The target is a C40 family peptidase from Nocardia.

Target sequence: MAEFLATAGVNLAETLNEVGSSSGSAEFPLPIASPRGLAALALATTQVGKPYQWGGNGPHAWDCSGLVQWAYRQVGIKLPRTTWEQAKVGIPVAFIGLAPGDVVVLNRDGSHVGIYAGMGQILNAYDWGVPVGLTPLREFNIYAIRRFF

Starting minibinder sequence: MKLSYEEVEKEFKRLLREKKRAKSDKEMDKIFEKMKEALMEAVKNGMSIEEVAGLGPFLIPALYIREEMKKKNQ

The predicted pose of the binder on its target:
Amino acid sequence: MAEFLATAGVNLAETLNEVGSSSGSAEFPLPIASPRGLAALALATTQVGKPYQWGGNGPHAWDCSGLVQWAYRQVGIKLPRTTWEQAKVGIPVAFIGLAPGDVVVLNRDGSHVGIYAGMGQILNAYDWGVPVGLTPLREFNIYAIRRFF
Amino acid sequence: MKLSYEEVEKEFKRLLREKKRAKSDKEMDKIFEKMKEALMEAVKNGMSIEEVAGLGPFLIPALYIREEMKKKNQ
């Protein structure tokens, strides 16, 4: 298990090098991401391009918390349905420790949620007319960050 | 399609190299869809959670490049 997780971190670095130069020494090292979190992120990424729908539970359309719930269910973790409930489960994470796969509840009122994808990006079902995809994290206030194992 | 972890990893690396050379949204979307299909097929054929976690990092840079290309075309 530990070797496989270390390999996942190496694969990310190799992938980033292949798709473009990254400044090396000024960047923080990648935190140790949860393997289930990384898998949930990968599975959520397969939904990119699908439409947003209020109350959407898939497989054809998603709302924000429904996508996150589905992704984590695929890796054996049952999340509650709403953003506010999702903000209350798992291990709390400080912003400095944010890692790909973390569930990030967003807006000052906690009304939105996505999965941190690294590189300052949130993978989310954002809003009507916006297909599932990446949105810059800096567009949001952060309400809670939660990690699951 | 027969997919082991090593075969999917090799295919993802190949597709990411093609993606770096792609010059249009259509080429980028096509490559990204191939990567999604490969992962979903492997999951259907029983790929473990640990293996999926190892392949996830290949999808995220691919998605990031796709989204950056879309922004430049707007």
């Amino acid at each position: 298990m530990a070797e496989f997780l270390a390999t996942a971190g190496v694969n990310l670095a190799e992938t980033l090098n292949e798709v473009g130069s990254s400044s090396g020494s000024a960047e923080f090292p990648l935190p140790i991401a949860s393997p289930r979190g990384l898998a949930a992120l990968a599975l959520a990424t397969t939904q990119v391009g699908k439409p947003y729908q209020w109350g959407g539970n898939g497989p054809h359309a998603w709302d924000c918390s429904g996508l996150v719930q589905w992704a984590y269910r695929q890796v054996g973790i049952k999340l509650p349905r709403t953003t506010w409930e999702q903000a209350k489960v798992g291990i709390p994470v400080a912003f400095i420790g944010l890692a790909p796969g973390d569930v990030v509840v967003l807006n000052r009122d906690g009304s939105h949620v996505g999965i941190y994808a690294g590189m300052g990006q949130i993978l989310n079902a954002y809003d009507w007319g916006v297909p599932v995809g990446l949105t810059p994290l800096r567009e949001f206030n952060i309400y809670a960050i939660r990690r699951f194992f | 399609m027969k997919l082991s972890y090593e075969e999917v990893e090799k295919e993802f690396k190949r597709l990411l190299r093609e993606k770096k050379r792609a010059k249009s949204d259509k080429e980028m979307d096509k490559i990204f869809e191939k990567m999604k299909e490969a992962l979903m097929e492997a999951v259907k054929n029983g790929m473990s959670i640990e293996e999926v976690a190892g392949l996830g990092p290949f999808l995220i840079p691919a998605l990031y490049i796709r989204e950056e290309m879309k922004k430049k075309n707007q």

Every structure and outcome here is a computational prediction, untested by experiment.

We begin with G56Q+Y64F, both on the binder's third helix. Gly56 only grazes the target's Ala42, while Tyr64 lies against target Met119, Gln121 and Leu134. The predicted binding outlook is positive, and this variant becomes the current lead. The binder shifts, Gln56 reaches target Leu38 and Leu41, and Phe64 keeps the tyrosine's partners. Filling the space beside glycine may help, as may shedding a hydroxyl near greasy side chains.

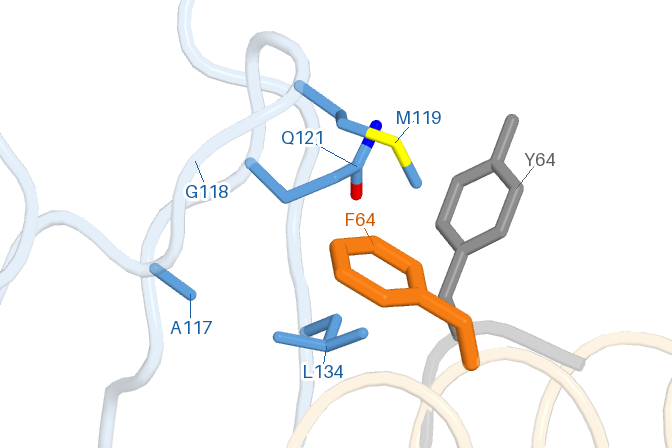
Y64F beside target Met119, Gln121 and Leu134, with the old side chain gray, the new one orange and target residues blue. Dashes in these pictures mark polar contacts in a single prediction; only those that persist from model to model count as bonds in the text.

Next comes K36H+Q56L+L63F. Lys36, on the binder's second helix, touches target Thr46 and hydrogen-bonds to the backbone of Val48. Gln56 covers target Leu38 and Leu41, and Leu63 meets Val48 and Leu134. This variant is probably a much weaker binder than the current lead. It finds no reliable placement. Histidine may be too short for the hydrogen bond, or phenylalanine too bulky.

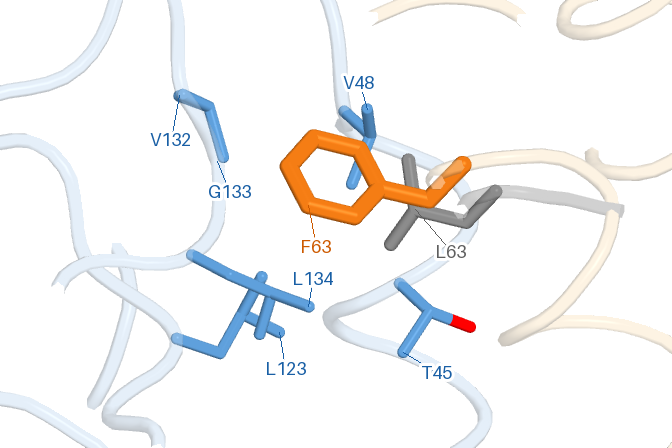
L63F among target Thr45, Val48, Leu123 and Leu134.

I49D+I60Y+F64L works along the third helix, where Ile49 contacts target Arg36 and Val75, Ile60 touches Leu41, and Phe64 covers Met119, Gln121 and Leu134. It is predicted to reduce affinity sharply, and the docking becomes uncertain. Aspartate might pair with arginine, but it sacrifices nonpolar contact, and tyrosine may crowd Leu41.

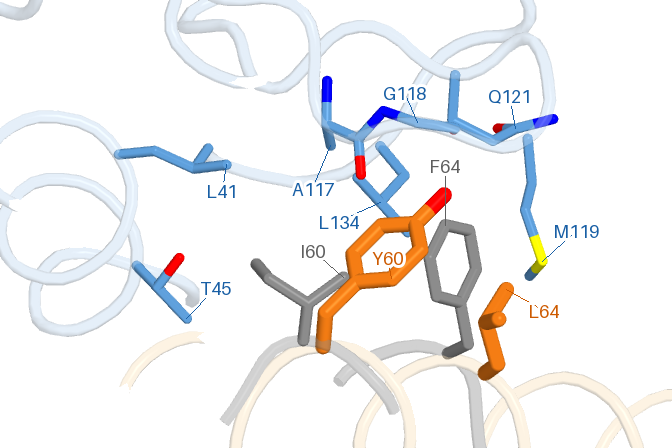
I60Y+F64L, overlaid on the earlier pose, near target Leu41, Met119, Gln121 and Leu134.

Now take F32L+E50D+L59N. The binder's Phe32 rests on target Thr45 and Val48, Glu50 brushes Pro35, and Leu59 sits against Ala42 and Thr45. As modelled, the binder now binds far less readily, with no dependable pose. Shrinking the ring and making position 59 polar could both erode hydrophobic packing on the target's helix.

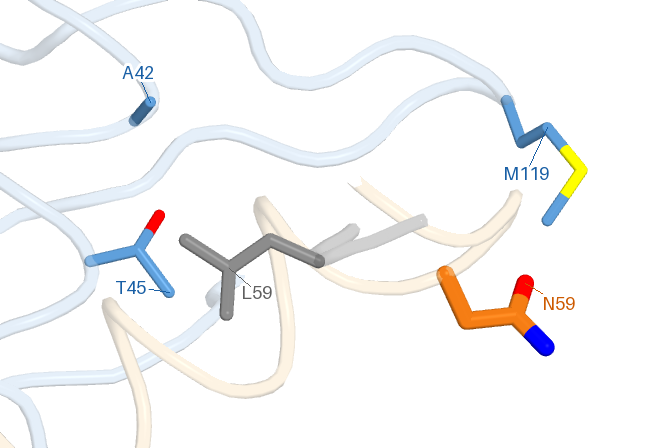
L59N, overlaid on the earlier pose, beside target Ala42 and Thr45.

In E50L+I60V+E68Y, Glu50 starts at the fringe of target Pro35, Ile60 is on Leu41, and Glu68 has no regular partner. The predicted outlook is favorable, and this becomes the current lead. Leu50 settles on Pro35, Val60 keeps Leu41, and Tyr68 stays clear of the target. As the binder shifts, its Pro57 gains target Leu16 and its Phe64 gains Ala117. Leucine plausibly suits proline's nonpolar ring, and the smaller valine may allow closer seating.

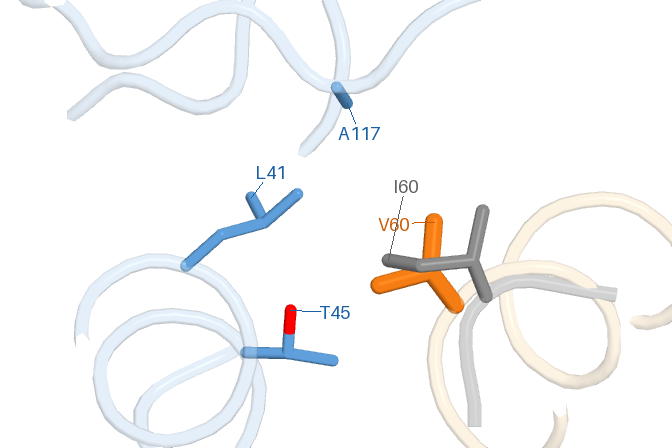
I60V near target Leu41, Thr45 and Ala117, with the old binder overlaid on the new pose.

Consider Y5F+A53L+Q56M. Tyr5, on the first helix, has no lasting hold on the target here. Ala53 faces target Pro35 and Ala39, and Gln56 spans Leu38, Leu41 and Ala42. With these mutations, the binder is probably far weaker than the current lead. Its position can no longer be predicted with confidence. Alanine may occupy a close-fitting spot where leucine pushes the helices apart.

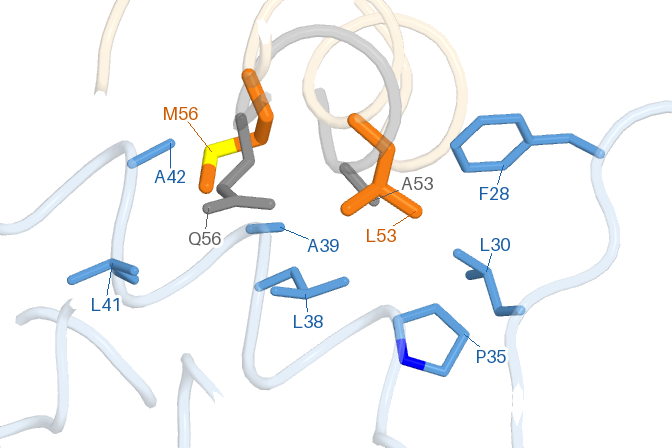
A53L+Q56M beside target Pro35, Leu38, Ala39, Leu41 and Ala42.

F32I+F58Y replaces the ring lying on target Thr45 and Val48, along with one that makes no consistent target contact. Compared with the current lead, it is predicted to reduce affinity. Neither new residue engages the target. The pose moves, and the binder's Leu39, Pro57 and Leu59 lose target Thr46, Leu16 and Ala42, respectively. Isoleucine apparently lacks the ring's reach, though Tyr58 could contribute to the loss.

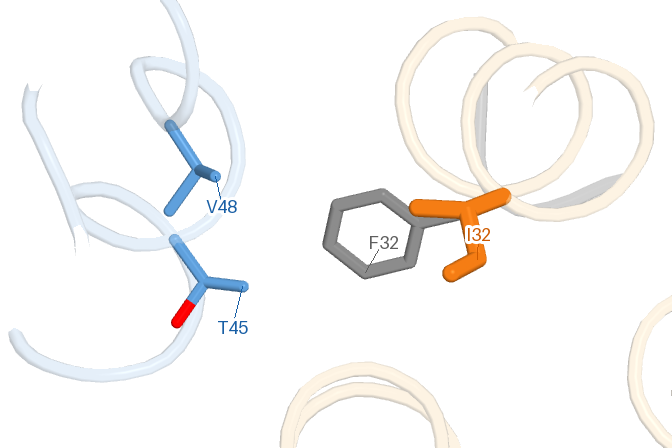
F32I beside target Thr45 and Val48.

We turn to E9L+K20Y+I49Y. Glu9 and Lys20, on the first helix, have no stable target partners, while Ile49 meets target Arg36 and Val75. In the prediction, the binder now binds much less readily, and no convincing complex emerges. Only position 49 was in steady contact, so an oversized tyrosine there is the natural suspect.

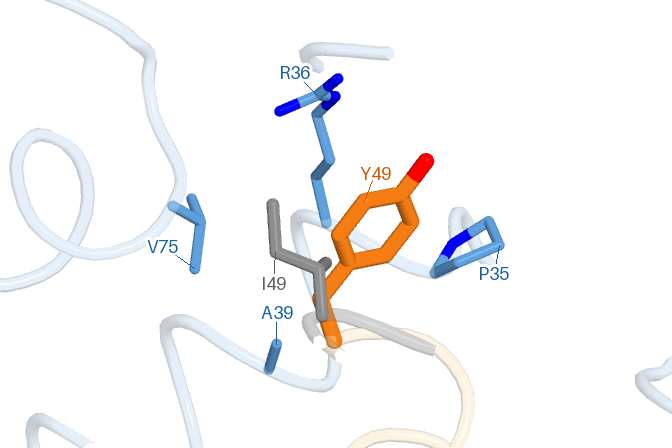
I49Y, overlaid on the earlier pose, near target Arg36 and Val75.

Next is A53S+L63I+F64W. Ala53 touches target Pro35 and Ala39; Leu63 touches Thr45, Val48 and Leu134; and Phe64 covers Ala117, Met119, Gln121 and Leu134. The predicted binding outlook is strongly negative. Ser53 adds target Leu38 and Ile63 keeps its partners, but Trp64 loses Ala117 and Met119. In the shifted pose, binder Val60 gains Ala117 while Pro57 loses Leu16. Tryptophan may fit this patch poorly, and serine brings a hydroxyl into nonpolar surroundings.

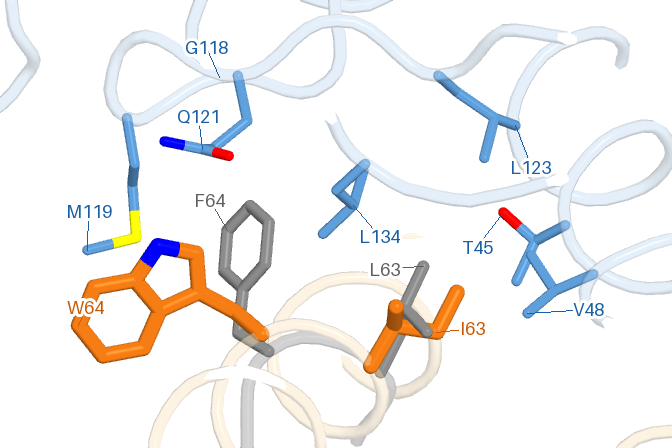
L63I+F64W among target Thr45, Val48, Met119, Gln121 and Leu134.

F32T+M40Q+A53G alters Phe32 on target Thr45 and Val48, Met40 on Thr46, and Ala53 on Pro35 and Ala39. This is probably a far weaker binder than the current lead. Its placement is unresolved. Each mutation removes nonpolar surface, and glycine may also loosen the third helix.

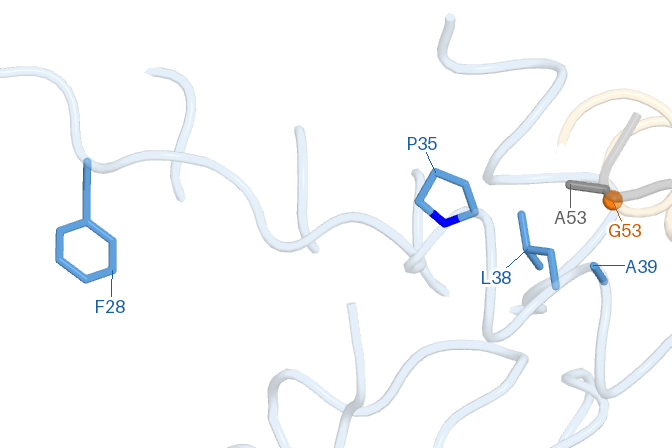
A53G near target Pro35, Leu38 and Ala39.

Y5L+F32H pairs the largely unengaged Tyr5 with Phe32, which leans on target Thr45 and Val48. It is predicted to cut affinity substantially, and it yields no trustworthy pose. Histidine keeps a ring, but a smaller, more polar one. Together with leucine, isoleucine and threonine, it suggests that this site prefers a broad hydrophobic face.

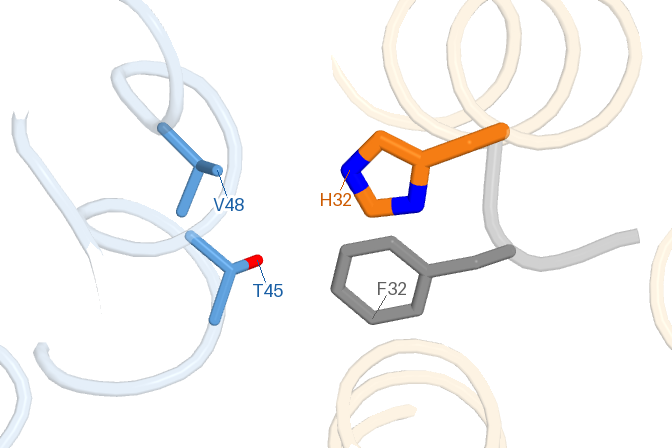
F32H next to target Thr45 and Val48.

In K2N+M40L+P61E, only Met40 has a steady partner, the target's Thr46; Lys2 is in a loop and Pro61 in the third helix. The binder is now expected to bind more readily, and this becomes the current lead. Leu40 keeps Thr46, while Asn2 and Glu61 remain unengaged. The pose shifts, with binder Leu39 losing target Thr46 and Pro57 losing Leu16, so the contacts don't explain the gain. Removing a proline might steady the helix.

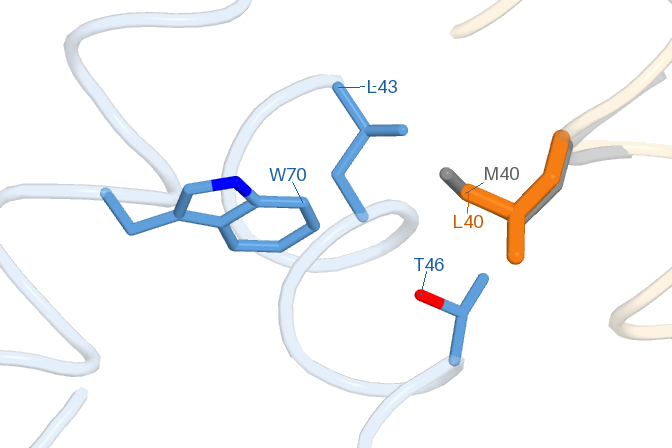
M40L near target Leu43, Thr46 and Trp70.

Now comes I49Q+Q56W. Ile49 adjoins target Arg36 and Val75, and Gln56 lies across Leu38, Leu41 and Ala42. The computed outlook for binding is very unfavorable. Yet both positions keep their partners, Gln49 adds a hydrogen bond to the backbone of target Val75, and Trp56 reaches Pro100. Binder Leu50 does lose target Pro35. Perhaps the added contacts cannot repay the cost of burying an amide or accommodating a large ring.

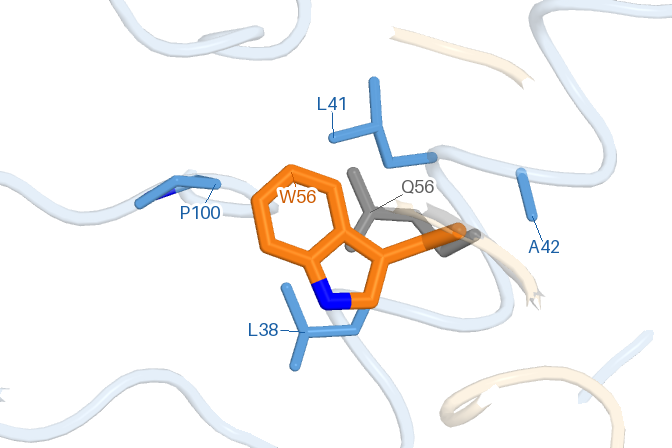
Q56W among target Leu38, Leu41, Ala42 and Pro100.

I49L+F64I+R66D changes Ile49 on target Arg36 and Val75, Phe64 on the patch from Ala117 to Leu134, and Arg66, which skims Val48. The result is probably a weaker binder than the current lead. Leu49 adds target Ala39 and binder Ala53 adds Leu38, but Ile64 gives up Ala117 and Gln121, and Asp66 makes no lasting contact. Isoleucine likely covers the target's strands less well than a flat phenyl ring.

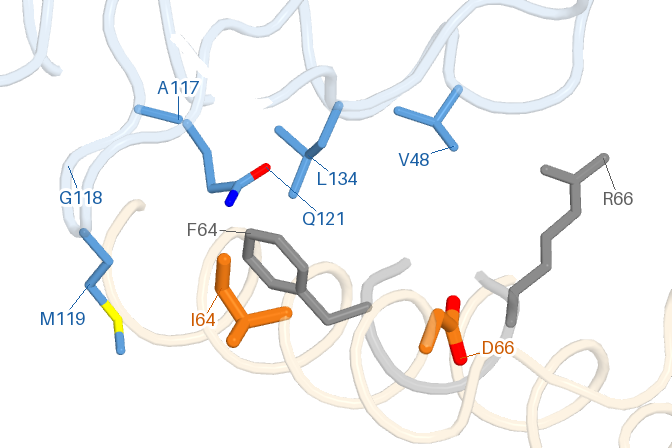
F64I+R66D near target Val48, Ala117, Met119, Gln121 and Leu134.

With I49V+R66W+E67T, we again have Ile49 on target Arg36 and Val75 and Arg66 at the edge of Val48, plus Glu67 on Leu134. This variant is predicted to enhance affinity, and it becomes the current lead. Val49 and Thr67 keep their predecessors' partners, while Trp66 makes a real contact with Val48. That new hydrophobic cover may explain the gain, perhaps helped by removing a charge beside Leu134.

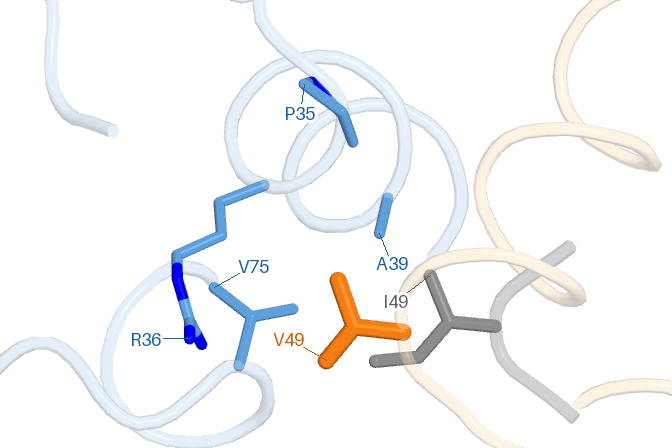
I49V near target Pro35, Arg36, Ala39 and Val75.

Then we have A53Y+Q56W+T67F. Ala53 touches target Pro35, Gln56 spans Leu38, Leu41 and Ala42, and Thr67 meets Leu134. The modelled binder now binds far less readily. The pose shifts: Tyr53 adds Leu38 and Phe67 keeps Leu134, but Trp56 loses Leu41 and Ala42. Two large rings about a turn apart may lever the binder away from the target's helix.

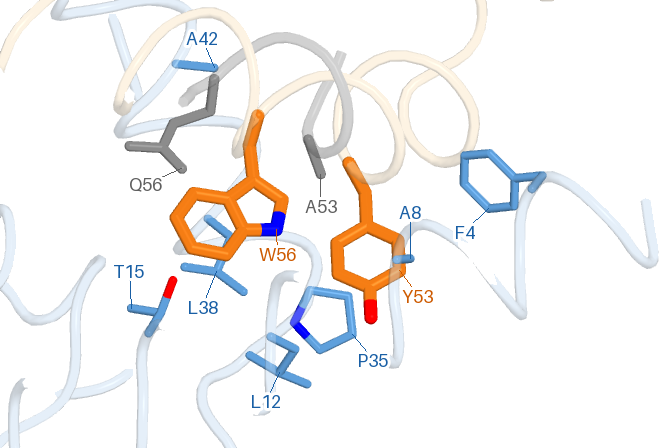
A53Y+Q56W near target Pro35, Leu38 and Ala42.

The best design overall is the lead that emerges from I49V+R66W+E67T, also carrying G56Q+Y64F, E50L+I60V+E68Y and K2N+M40L+P61E. It is predicted to bind far better than the start, with a confidently modelled interface.

Final sequence: MNLSYEEVEKEFKRLLREKKRAKSDKEMDKIFEKMKEALLEAVKNGMSVLEVAGLQPFLVEALFIWTYMKKKNQ

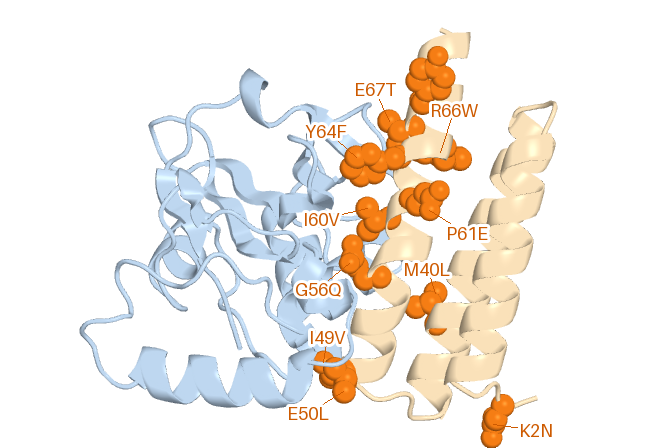
The final complex, with the target pale blue, the binder pale orange and side chains that differ from the start as orange spheres.

So what does this target want? Mutations always come in groups here, so each preference is an inference. The predictions favor two binder helices making mostly nonpolar contact with the target's stretch from Pro35 to Val48 and the neighboring strands. On the second helix, they favor Phe32 against target Thr45 and Val48, Lys36 for its hydrogen bond to the Val48 backbone, and leucines at 39 and 40 by Thr46.

On the third helix, they favor compact side chains: valine or isoleucine at 49 by target Arg36 and Val75, Val52 by Ala39, Ala53 by Pro35 and Val60 by Leu41. Glutamine suits position 56, across target Leu38, Leu41 and Ala42, and leucines suit 59 and 63. Phe64 covers the patch around target Met119 and Leu134, with Trp66 on Val48 and Thr67 on Leu134 alongside.

The predictions argue against replacing either phenylalanine, making the nonpolar contacts polar, or putting large rings at 49, 53, 56 or 60. On this surface, a close fit appears to matter more than extra contacts.